The starting design was a nanobody of 119 residues, modelled against the HMA domain-containing protein of carrot (Daucus carota subsp. sativus). No binding effect described here was measured: structures and outcomes alike were computed. Residues are numbered sequentially along each chain as shown, so nanobody positions do not follow an antibody numbering scheme.

Target, HMA domain-containing protein: MLALYFNFVFTVLISSDSAQKIELKVNMKCQKCRTEVLKAVTKVPGVDHVSANVENEVVTIIGDVDPVLVTSKVRKAGKRAEIIGVGPARREN

Starting nanobody: QVQLVESGGGLVQAGGSLRLSCAASGSISNIFDTGWYRQAPGKQRELVATIFSDGSIDYADSVKGRFTISRDNAKNTVYLQMNSLKPEDTAVYYCRHGVLRGGFLPFYWGQGTQVTVSS

Computed backbone of the complex, before any changes:
């Protein structure tokens, strides 16, 4: 049952042993704000996939990604962003 | 299931042109962006150009003014016109769709097409 809820976060095969899961707290309270954040994140090197939850204002990035770089890109898009988690990505499956 | 098929790669001399095509083999709704990425041996895959669903476009600095991305919605095909090619453009080029489902944005990749630019 819990595994079904996690499947939506990990739809892309993680191909690198150095892949990370980065969680950012970002001020995005509307669909347009989320779109702006997504545009910024999707351009960062190494992103395998991203999710953005407007209700809890958390962006989750999976990939071989520099956490400082992705945070900076979101801030340059005009958002307040803080790293709230960095850790190894879950193994594929 | 969606598969992306790239075409248009090949061998070309420096200064030449190629046009890459990315066609989807299945139905996709809610496309957020379609991008072209490239990977040279020993390097990380990097963005070349992307076109977002709202029509906005972003290019890597290294290709600005030489490459043009476009979309034909009737054919569900995205093109990359590559002009003034240089040897450093040599790479496998991949098409990627980002599909937005609520707050979740999975990516779908093609198999890649080789572009080789000889000096």
């Amino acid at each position: 049952m819990l595994a079904l809820y996690f499947n939506f976060v990990f739809t892309v095969l993680i191909s690198s042993d150095s892949a990370q899961k980065i969680e950012l707290k970002v001020n995005m309270k509307c669909q347009k704000c989320r779109t702006e954040v997504l545009k910024a994140v999707t351009k960062v090197p190494g992103v395998d996939h991203v999710s953005a939850n407007v209700e809890n204002e958390v962006v989750t990035i999976i990939g071989d990604v520099d956490p400082v770089l992705v945070t900076s890109k979101v801030r340059k898009a005009g958002k307040r962003a803080e790293i709230i988690g960095v850790g190894p990505a879950r193994r594929e499956n | 299931q969606v598969q992306l098929v790239e075409s248009g790669g090949g061998l070309v001399q420096a200064g030449g042109s190629l046009r890459l095509s990315c066609a989807a083999s299945g139905s996709i709704s809610n496309i957020f962006d379609t991008g072209w990425y490239r990977q040279a041996p020993g390097k990380q895959r990097e963005l070349v150009a992307t076109i977002f669903s709202d029509g906005s476009i972003d290019y890597a600095d290294s290709v600005k003014g030489r490459f043009t991305i476009s979309r034909d919605n009737a054919k569900n095909t995205v093109y990359l016109q590559m002009n003034s090619l240089k040897p450093e453009d040599t790479a496998v080029y991949y098409c990627r769709h980002g599909v937005l489902r609520g707050g979740f944005l999975p990516f779908y990749w093609g198999q890649g097409t080789q572009v080789t630019v000889s000096s």

The nanobody sat across a helix and a neighboring strand of the target. From CDR1, Phe32 lay against Thr35, Leu38 and Lys39 of the helix. CDR2 supplied most of the polar contacts: Asp54 formed a salt bridge with target Lys39, Ser56 a hydrogen bond to the same lysine, and Asp58 a salt bridge with target Lys43. CDR3 supplied much of the hydrophobic surface, with Leu100 and Leu105 on target Leu38, Phe104 on His49, and Phe107 over Thr42, Val47, Asp48 and His49. Each variant below was built on the incumbent, the best design so far, and replaced it only if predicted to bind better.

The first variant carried Phe32Tyr+Leu105Phe. In the incumbent, Phe32 covered Thr35, Leu38 and Lys39, while Leu105 touched Leu38 and paired backbone to backbone with target Val50. Given Phe32Tyr+Leu105Phe, the model would expect binding that is greatly diminished, and the incumbent stayed. The prediction settled on no trustworthy placement for either new side chain. The added hydroxyl at 32 and the bulkier ring at 105 may each have fitted poorly against a largely hydrophobic patch, but the pair was not separated.

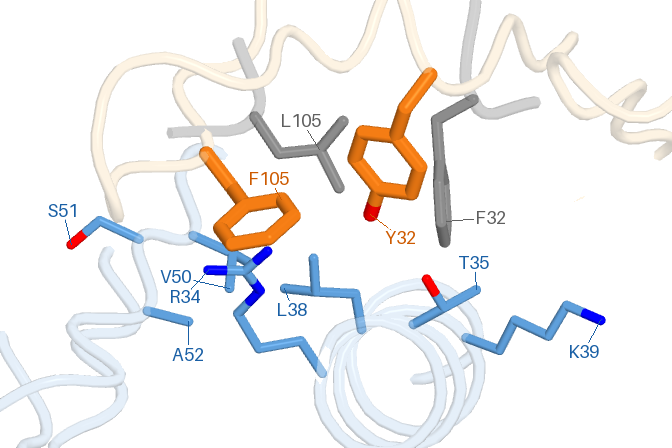
Phe32Tyr and Leu105Phe in close-up, old side chains gray and new ones orange, with target residues including Thr35, Leu38, Lys39 and Val50 in blue. In every panel, a dashed line is a polar contact in that particular model; the text goes by what most predictions agree on, which may be fewer bonds.

The next variant combined Asp58Tyr+Leu100Phe+Phe107Val. Asp58 held target Lys43 through a salt bridge, Leu100 rested on Leu38, and Phe107 covered Thr42, Val47, Asp48 and His49. For this binder, the three edits together were predicted to hinder binding severely, so none was kept. No reliable pose emerged from which to read new contacts. Tyrosine cannot replace the charge of Asp58, and valine is much smaller than phenylalanine; either loss could have contributed, and the share of each edit is unknown.

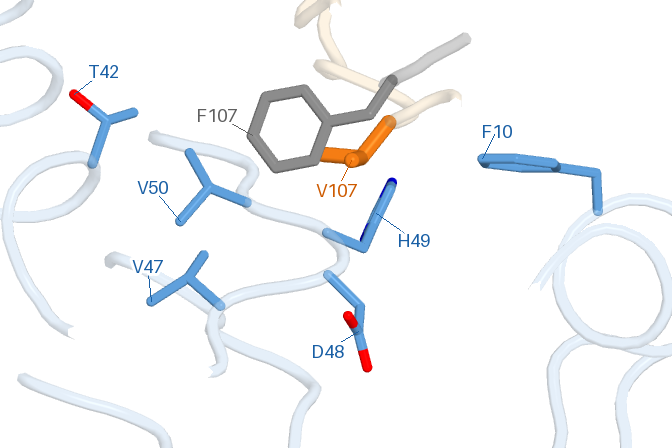
Phe107Val in close-up, with target residues Thr42, Val47, Asp48, His49 and Val50 among those drawn.

Arg96Leu was then tried alone. Arg96, at the beginning of CDR3, made only slight contact with target Thr42. The Arg96Leu variant was scored against the incumbent, and its predicted binding was judged far worse; arginine was retained. The model again gave no dependable placement. So faint a contact does not explain so large a drop, though leucine does lack arginine's charge and hydrogen-bonding ability.

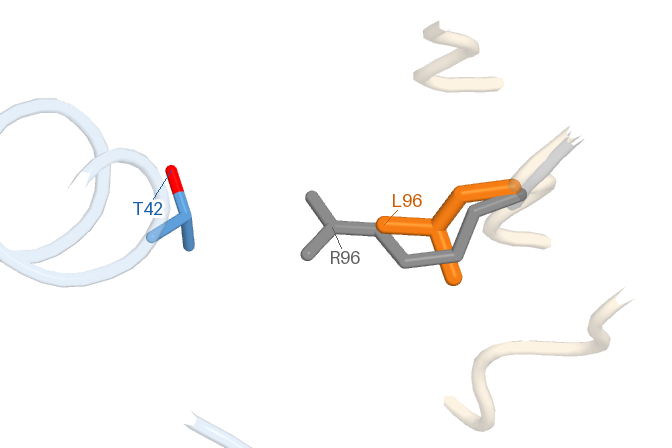
Arg96Leu in close-up beside target Thr42, with the variant laid onto the earlier design's pose.

Phe52Val+Gly102Asp+Phe104Leu came next. Phe52 lay on target Lys39, Gly102 gave a backbone hydrogen bond to Arg34, and Phe104 covered His49. On the target, this combination was a probable impairment, plain in size, and the incumbent stood. Val52 still met Lys39, but Asp102 had no steady partner and Leu104 only grazed Val50 and Ser51. Leu105 also lost its packing on Leu38. Binder Asp33 and Tyr37 gained hydrogen bonds to Thr42, Tyr37 to its backbone. Replacing two aromatic side chains with smaller aliphatic ones may have cost more than these bonds returned, although the edits were not tested singly.

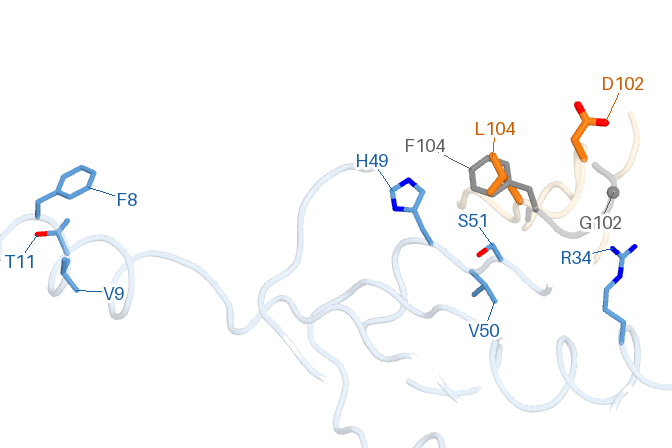
Gly102Asp and Phe104Leu in close-up, with target residues Arg34, His49, Val50 and Ser51 among those drawn.

Ser56Thr+Arg96Glu+Leu105Gly altered three contacts at once. Ser56 was hydrogen-bonded to target Lys39, Arg96 grazed Thr42, and Leu105 combined packing on Leu38 with a backbone pairing to Val50. Predicted affinity for this variant went down sharply, and the incumbent was unchanged. No confident arrangement was available for comparison. Arg96Glu reversed a charge and Leu105Gly removed a whole hydrophobic side chain; both are plausible causes, but neither can be singled out.

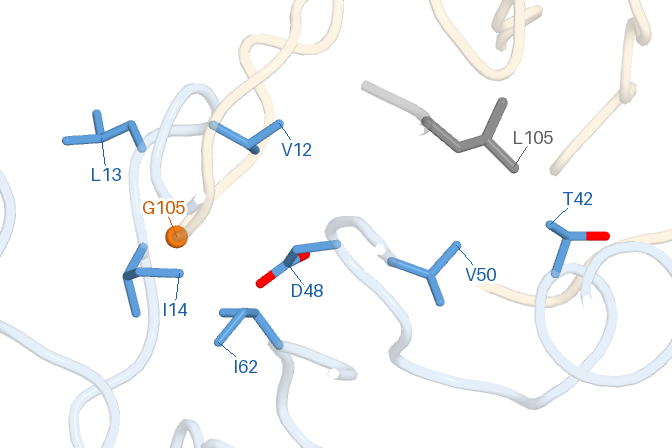
Leu105Gly in close-up, with target residues including Thr42, Asp48 and Val50, and the variant laid onto the earlier design's pose.

Arg96Gln+Gly102Ser+Gly103Asp also fell within CDR3. Arg96 had its slight contact with Thr42, Gly102 its backbone hydrogen bond to Arg34, and Gly103 a backbone pairing with target Ala52. With these edits introduced, the predicted affinity of the binder for the target fell steeply, and all three were dropped. The new residues could not be placed with any confidence. Glutamine is polar but uncharged, so loss of the positive charge at 96 may have mattered; the two glycine replacements remain possible contributors.

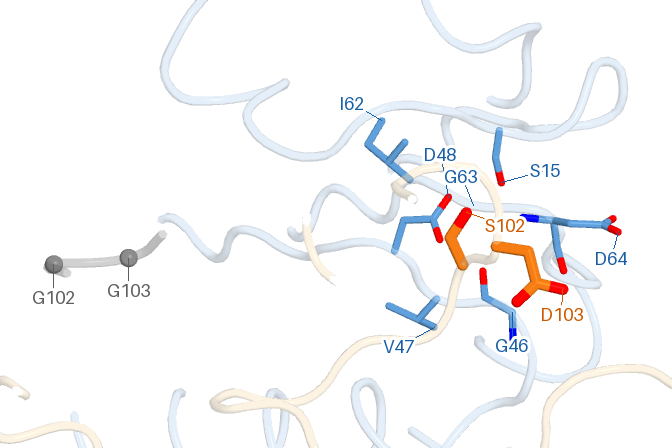
Gly102Ser and Gly103Asp in close-up, with target residues Val47, Asp48 and Gly63 among those drawn and the variant laid onto the earlier design's pose.

Phe107Ile isolated one position. Phe107 spread over target Thr42, Val47, Asp48 and His49. Given Phe107Ile, the model would expect binding that is diminished, and phenylalanine was kept. Ile107 reached only Val47 and Asp48, and Leu100 lost its contact with Leu38, while Asp33 gained a hydrogen bond to Thr42. The smaller, non-aromatic side chain probably covered too little of the surface.

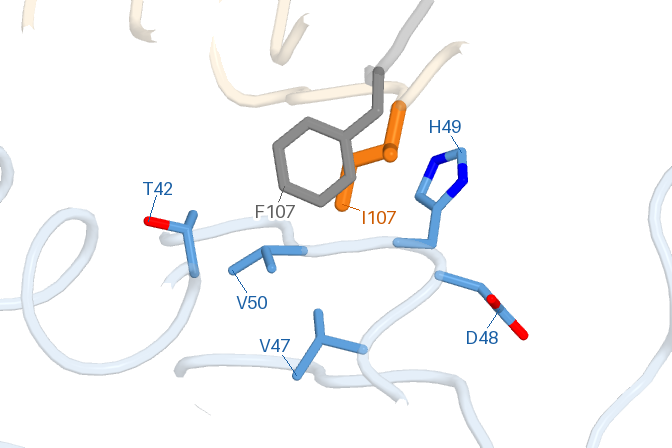
Phe107Ile in close-up, with target residues Thr42, Val47, Asp48, His49 and Val50.

Asp54Asn+Phe107Leu paired a charge change with another aliphatic replacement. Asp54 formed the salt bridge with target Lys39, and Phe107 had the broad contact just described. For this binder, the pair was predicted to hinder binding, and neither edit was carried forward. Asn54 only brushed Lys39. Leu107 kept Val47 and Asp48 and added a backbone pairing with Asp48, but missed Thr42 and His49. Elsewhere, Phe32 reached Thr42, and Asp33 and Tyr37 formed hydrogen bonds there, while Asp58 lost packing on Lys43, Leu100 left Leu38 and Gly102 lost Arg34. Neutral asparagine cannot form a salt bridge, a likely part of the cost alongside the lost ring.

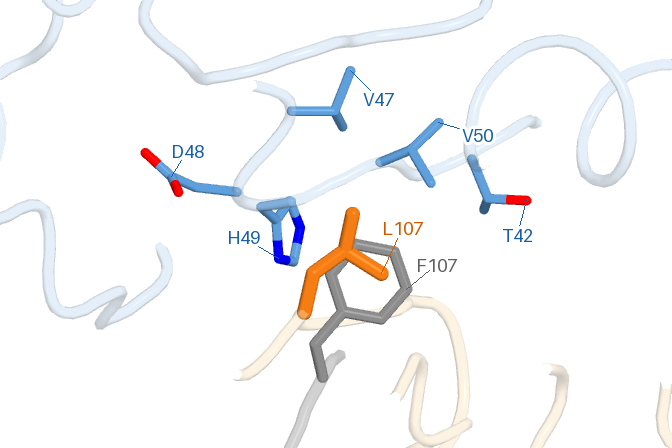
Phe107Leu in close-up, with target residues Thr42, Val47, Asp48, His49 and Val50.

Asp33Asn+Gly103Asp+Phe104Ile followed. Asp33 lay at the edge of Thr42, Gly103 paired through its backbone with target Ala52, and Phe104 covered His49. This variant was scored against the incumbent and its predicted binding judged about equivalent, so the incumbent remained. Asn33 still barely met Thr42, and Ile104 still covered His49. Asp103 kept the Ala52 pairing and added a hydrogen bond to Asn53. Arg96 gained a hydrogen bond to the backbone of Val47, but Leu100 lost Leu38. These gains and losses may have offset one another.

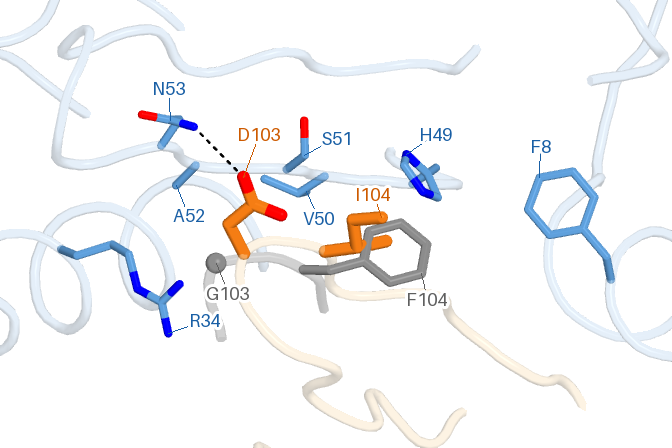
Gly103Asp and Phe104Ile in close-up, with target residues Arg34, His49, Ala52 and Asn53 among those drawn.

Val99Ile was a small aliphatic change within CDR3, at a residue with no steady target contact. On the target, Val99Ile was a probable improvement, and it became part of the new incumbent. Ile99 did not touch the target either. The gains lay elsewhere: Phe32 reached Thr42, Tyr37 formed a hydrogen bond to the backbone of Thr42, and Phe107 paired through its backbone with Asp48. Any benefit was therefore probably indirect, and the contacts do not show how it arose.

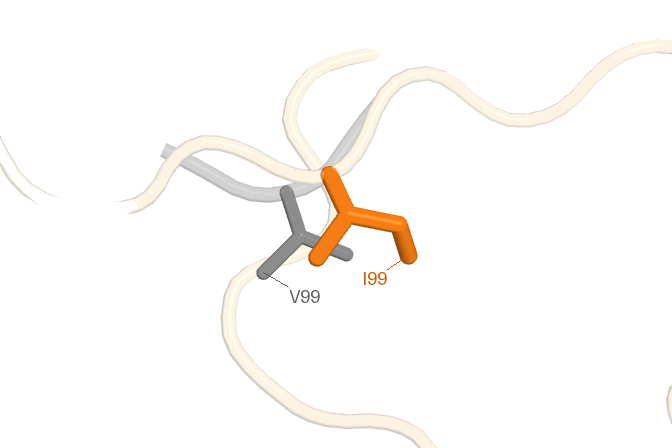
Val99Ile in close-up, with no target residue near enough to be drawn.

Gly103Asp was next tested alone on that incumbent, where Gly103 still offered target Ala52 only a backbone pairing. Predicted affinity for the Gly103Asp variant went up, and the edit was carried forward with Val99Ile. Asp103 kept the Ala52 pairing, packed against that residue and formed a salt bridge with target Arg34. The attraction of opposite charges is the likeliest reason.

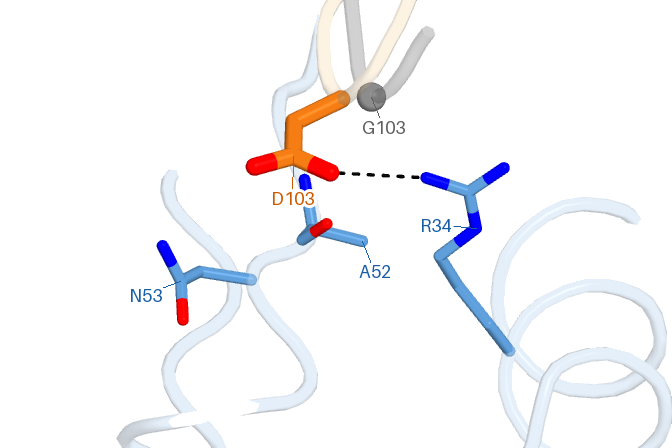
Gly103Asp in close-up with target residues Arg34, Ala52 and Asn53, the old binder laid onto the new pose.

Asp33Asn was likewise tested alone. Asp33 barely met target Thr42. With Asp33Asn introduced, the predicted affinity of the binder for the target fell, and aspartate stayed. Asn33 made the same marginal contact as before, so the contacts do not account for the loss.

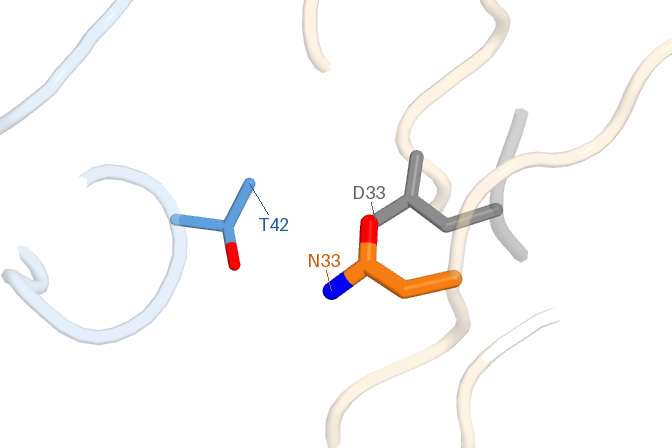
Asp33Asn in close-up beside target Thr42.

Arg96Tyr returned to the start of CDR3, where Arg96 now made a hydrogen bond to the backbone of Thr42. Given Arg96Tyr, the model would expect binding that is much diminished, and arginine was retained. Tyr96 found no steady partner, and Phe32 lost Thr42. A new salt bridge from binder Arg45 to target Asp48 and a hydrogen bond from Asp103 to Asn53 did not compensate. Tyrosine lacks arginine's positive charge, which may be what this position requires.

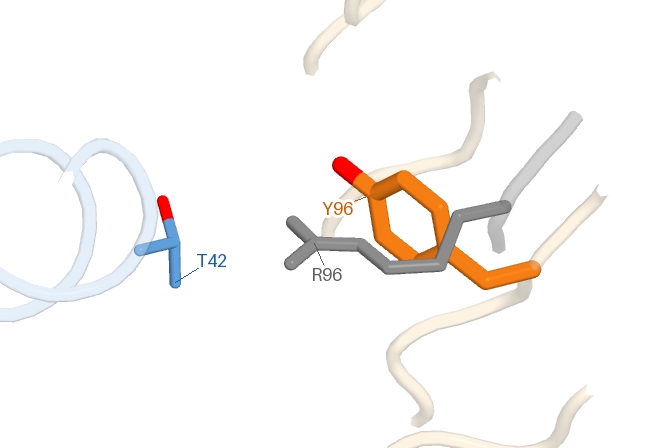
Arg96Tyr in close-up beside target Thr42.

Arg96Thr+Leu100Trp joined two CDR3 edits. Arg96 held the backbone of Thr42, and Leu100 rested on Leu38. For this binder, the pair was predicted to hinder binding badly, and neither was adopted. Thr96 had no steady contact. Trp100 covered both Arg34 and Leu38, but the whole pose shifted: Phe32 lost Thr35, Gly102 lost Arg34 and Asp103 lost its pairing with Ala52. Threonine is short and uncharged, and tryptophan is far bulkier than leucine; which did more harm is unresolved.

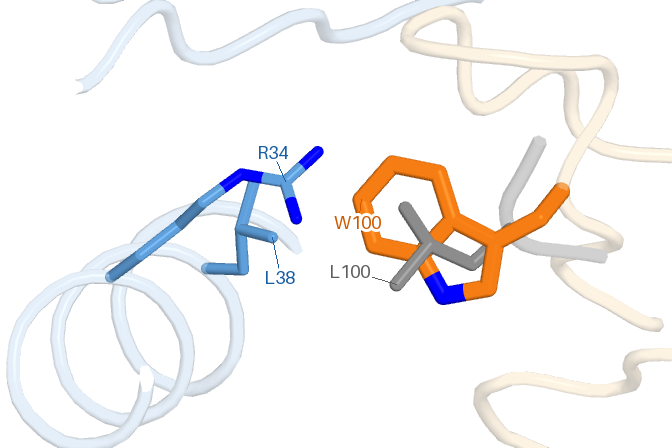
Leu100Trp in close-up, with target residues Arg34 and Leu38.

Leu100Phe+Phe104Ile+Pro106Ser changed three neighboring CDR3 positions. Leu100 rested on Leu38, Phe104 covered His49, and Pro106 only skimmed Asp48 and His49. This variant was scored against the incumbent and its predicted binding judged better, so all three edits were carried forward. Phe100 kept Leu38, Ile104 touched His49, Val50 and Ser51 lightly, and Ser106 formed a hydrogen bond to His49. Phe107 gained Val50, while Phe32 lost Thr35, Phe52 lost Lys43 and Gly102 lost Arg34. The polar serine offered a bond that proline's side chain could not, but the benefit cannot be assigned to one edit.

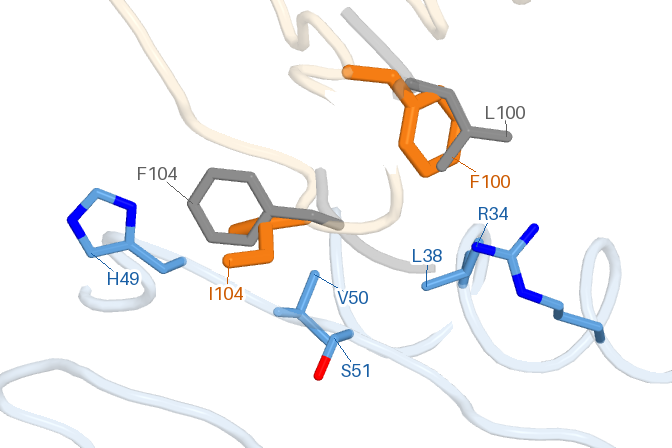
Leu100Phe and Phe104Ile in close-up, with target residues Arg34, Leu38, His49, Val50 and Ser51.

Asp33Asn+Ser106Trp was then built on that design. Asp33 barely met Thr42, and Ser106 was hydrogen-bonded to His49. On the target, this pair was a probable improvement, and both edits entered the incumbent. Asn33 now packed on Thr42 and Trp106 on His49. Phe32 regained Thr35, and Arg96 formed hydrogen bonds to the backbones of Val44 and Val47, while Asp58 lost packing on Lys43. The large aromatic surface of Trp106 may have helped most, since Asp33Asn alone had been unfavorable in an earlier background, but Ser106Trp was never isolated.

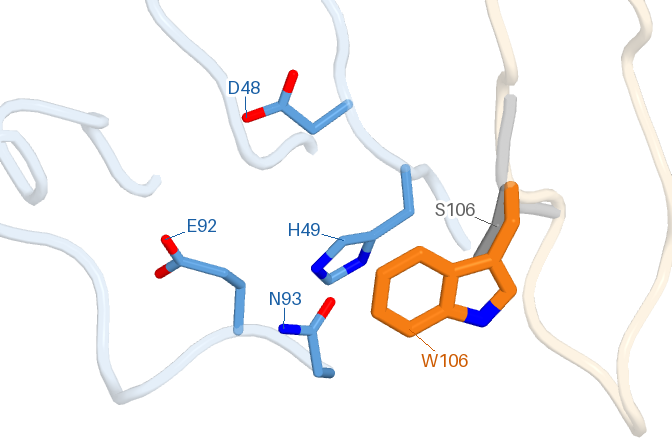
Ser106Trp in close-up, with target residues Asp48, His49, Glu92 and Asn93.

That variant was the best design overall, predicted to bind far better than the starting nanobody. It carried Asp33Asn, Val99Ile, Leu100Phe, Gly103Asp, Phe104Ile and Pro106Trp.

Final nanobody: QVQLVESGGGLVQAGGSLRLSCAASGSISNIFNTGWYRQAPGKQRELVATIFSDGSIDYADSVKGRFTISRDNAKNTVYLQMNSLKPEDTAVYYCRHGIFRGDILWFYWGQGTQVTVSS

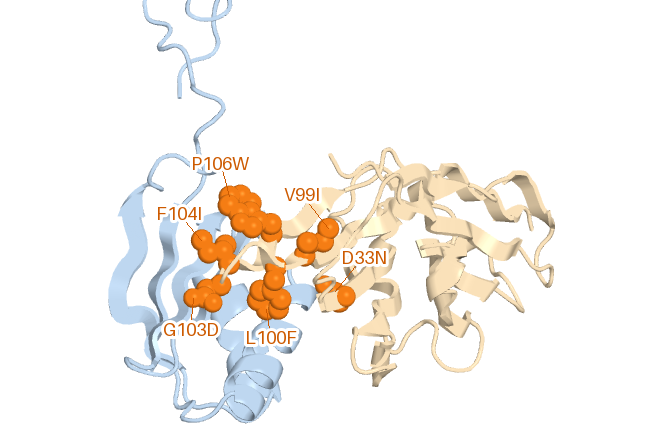
The whole final complex, target pale blue and nanobody pale orange, with side chains that differ from the start shown as orange spheres.

Taken together, the predictions favor a binder that combines hydrophobic CDR3 contacts with charges matched to the target's basic helix. Position 107 wants phenylalanine: isoleucine alone weakened predicted binding, and valine and leucine appeared only in losing combinations. Position 96 wants arginine, whose side chain came to hold the backbones of Thr42, Val44 and Val47; all five replacements, two of them tested alone, accompanied large predicted losses. Aspartates at 54 and 58 suit target Lys39 and Lys43, though their replacements were tested only alongside other edits. Aspartate at 103 helped alone near Arg34, first through a salt bridge and finally through a backbone hydrogen bond, but did not rescue a variant lacking Arg96.

Phe32 and Leu105 are best left as they are, with the caution that their edits were never isolated. Position 100 needs a hydrophobic side chain for Leu38; phenylalanine appeared in both a losing and a winning combination, and tryptophan in a losing one. Position 104 accepted isoleucine in company, and tryptophan at 106 is a promising cover for His49. Asparagine at 33 depended on its surroundings. What the predictions most clearly advise against is giving up the arginine at 96 or shrinking the aromatic side chain at 107.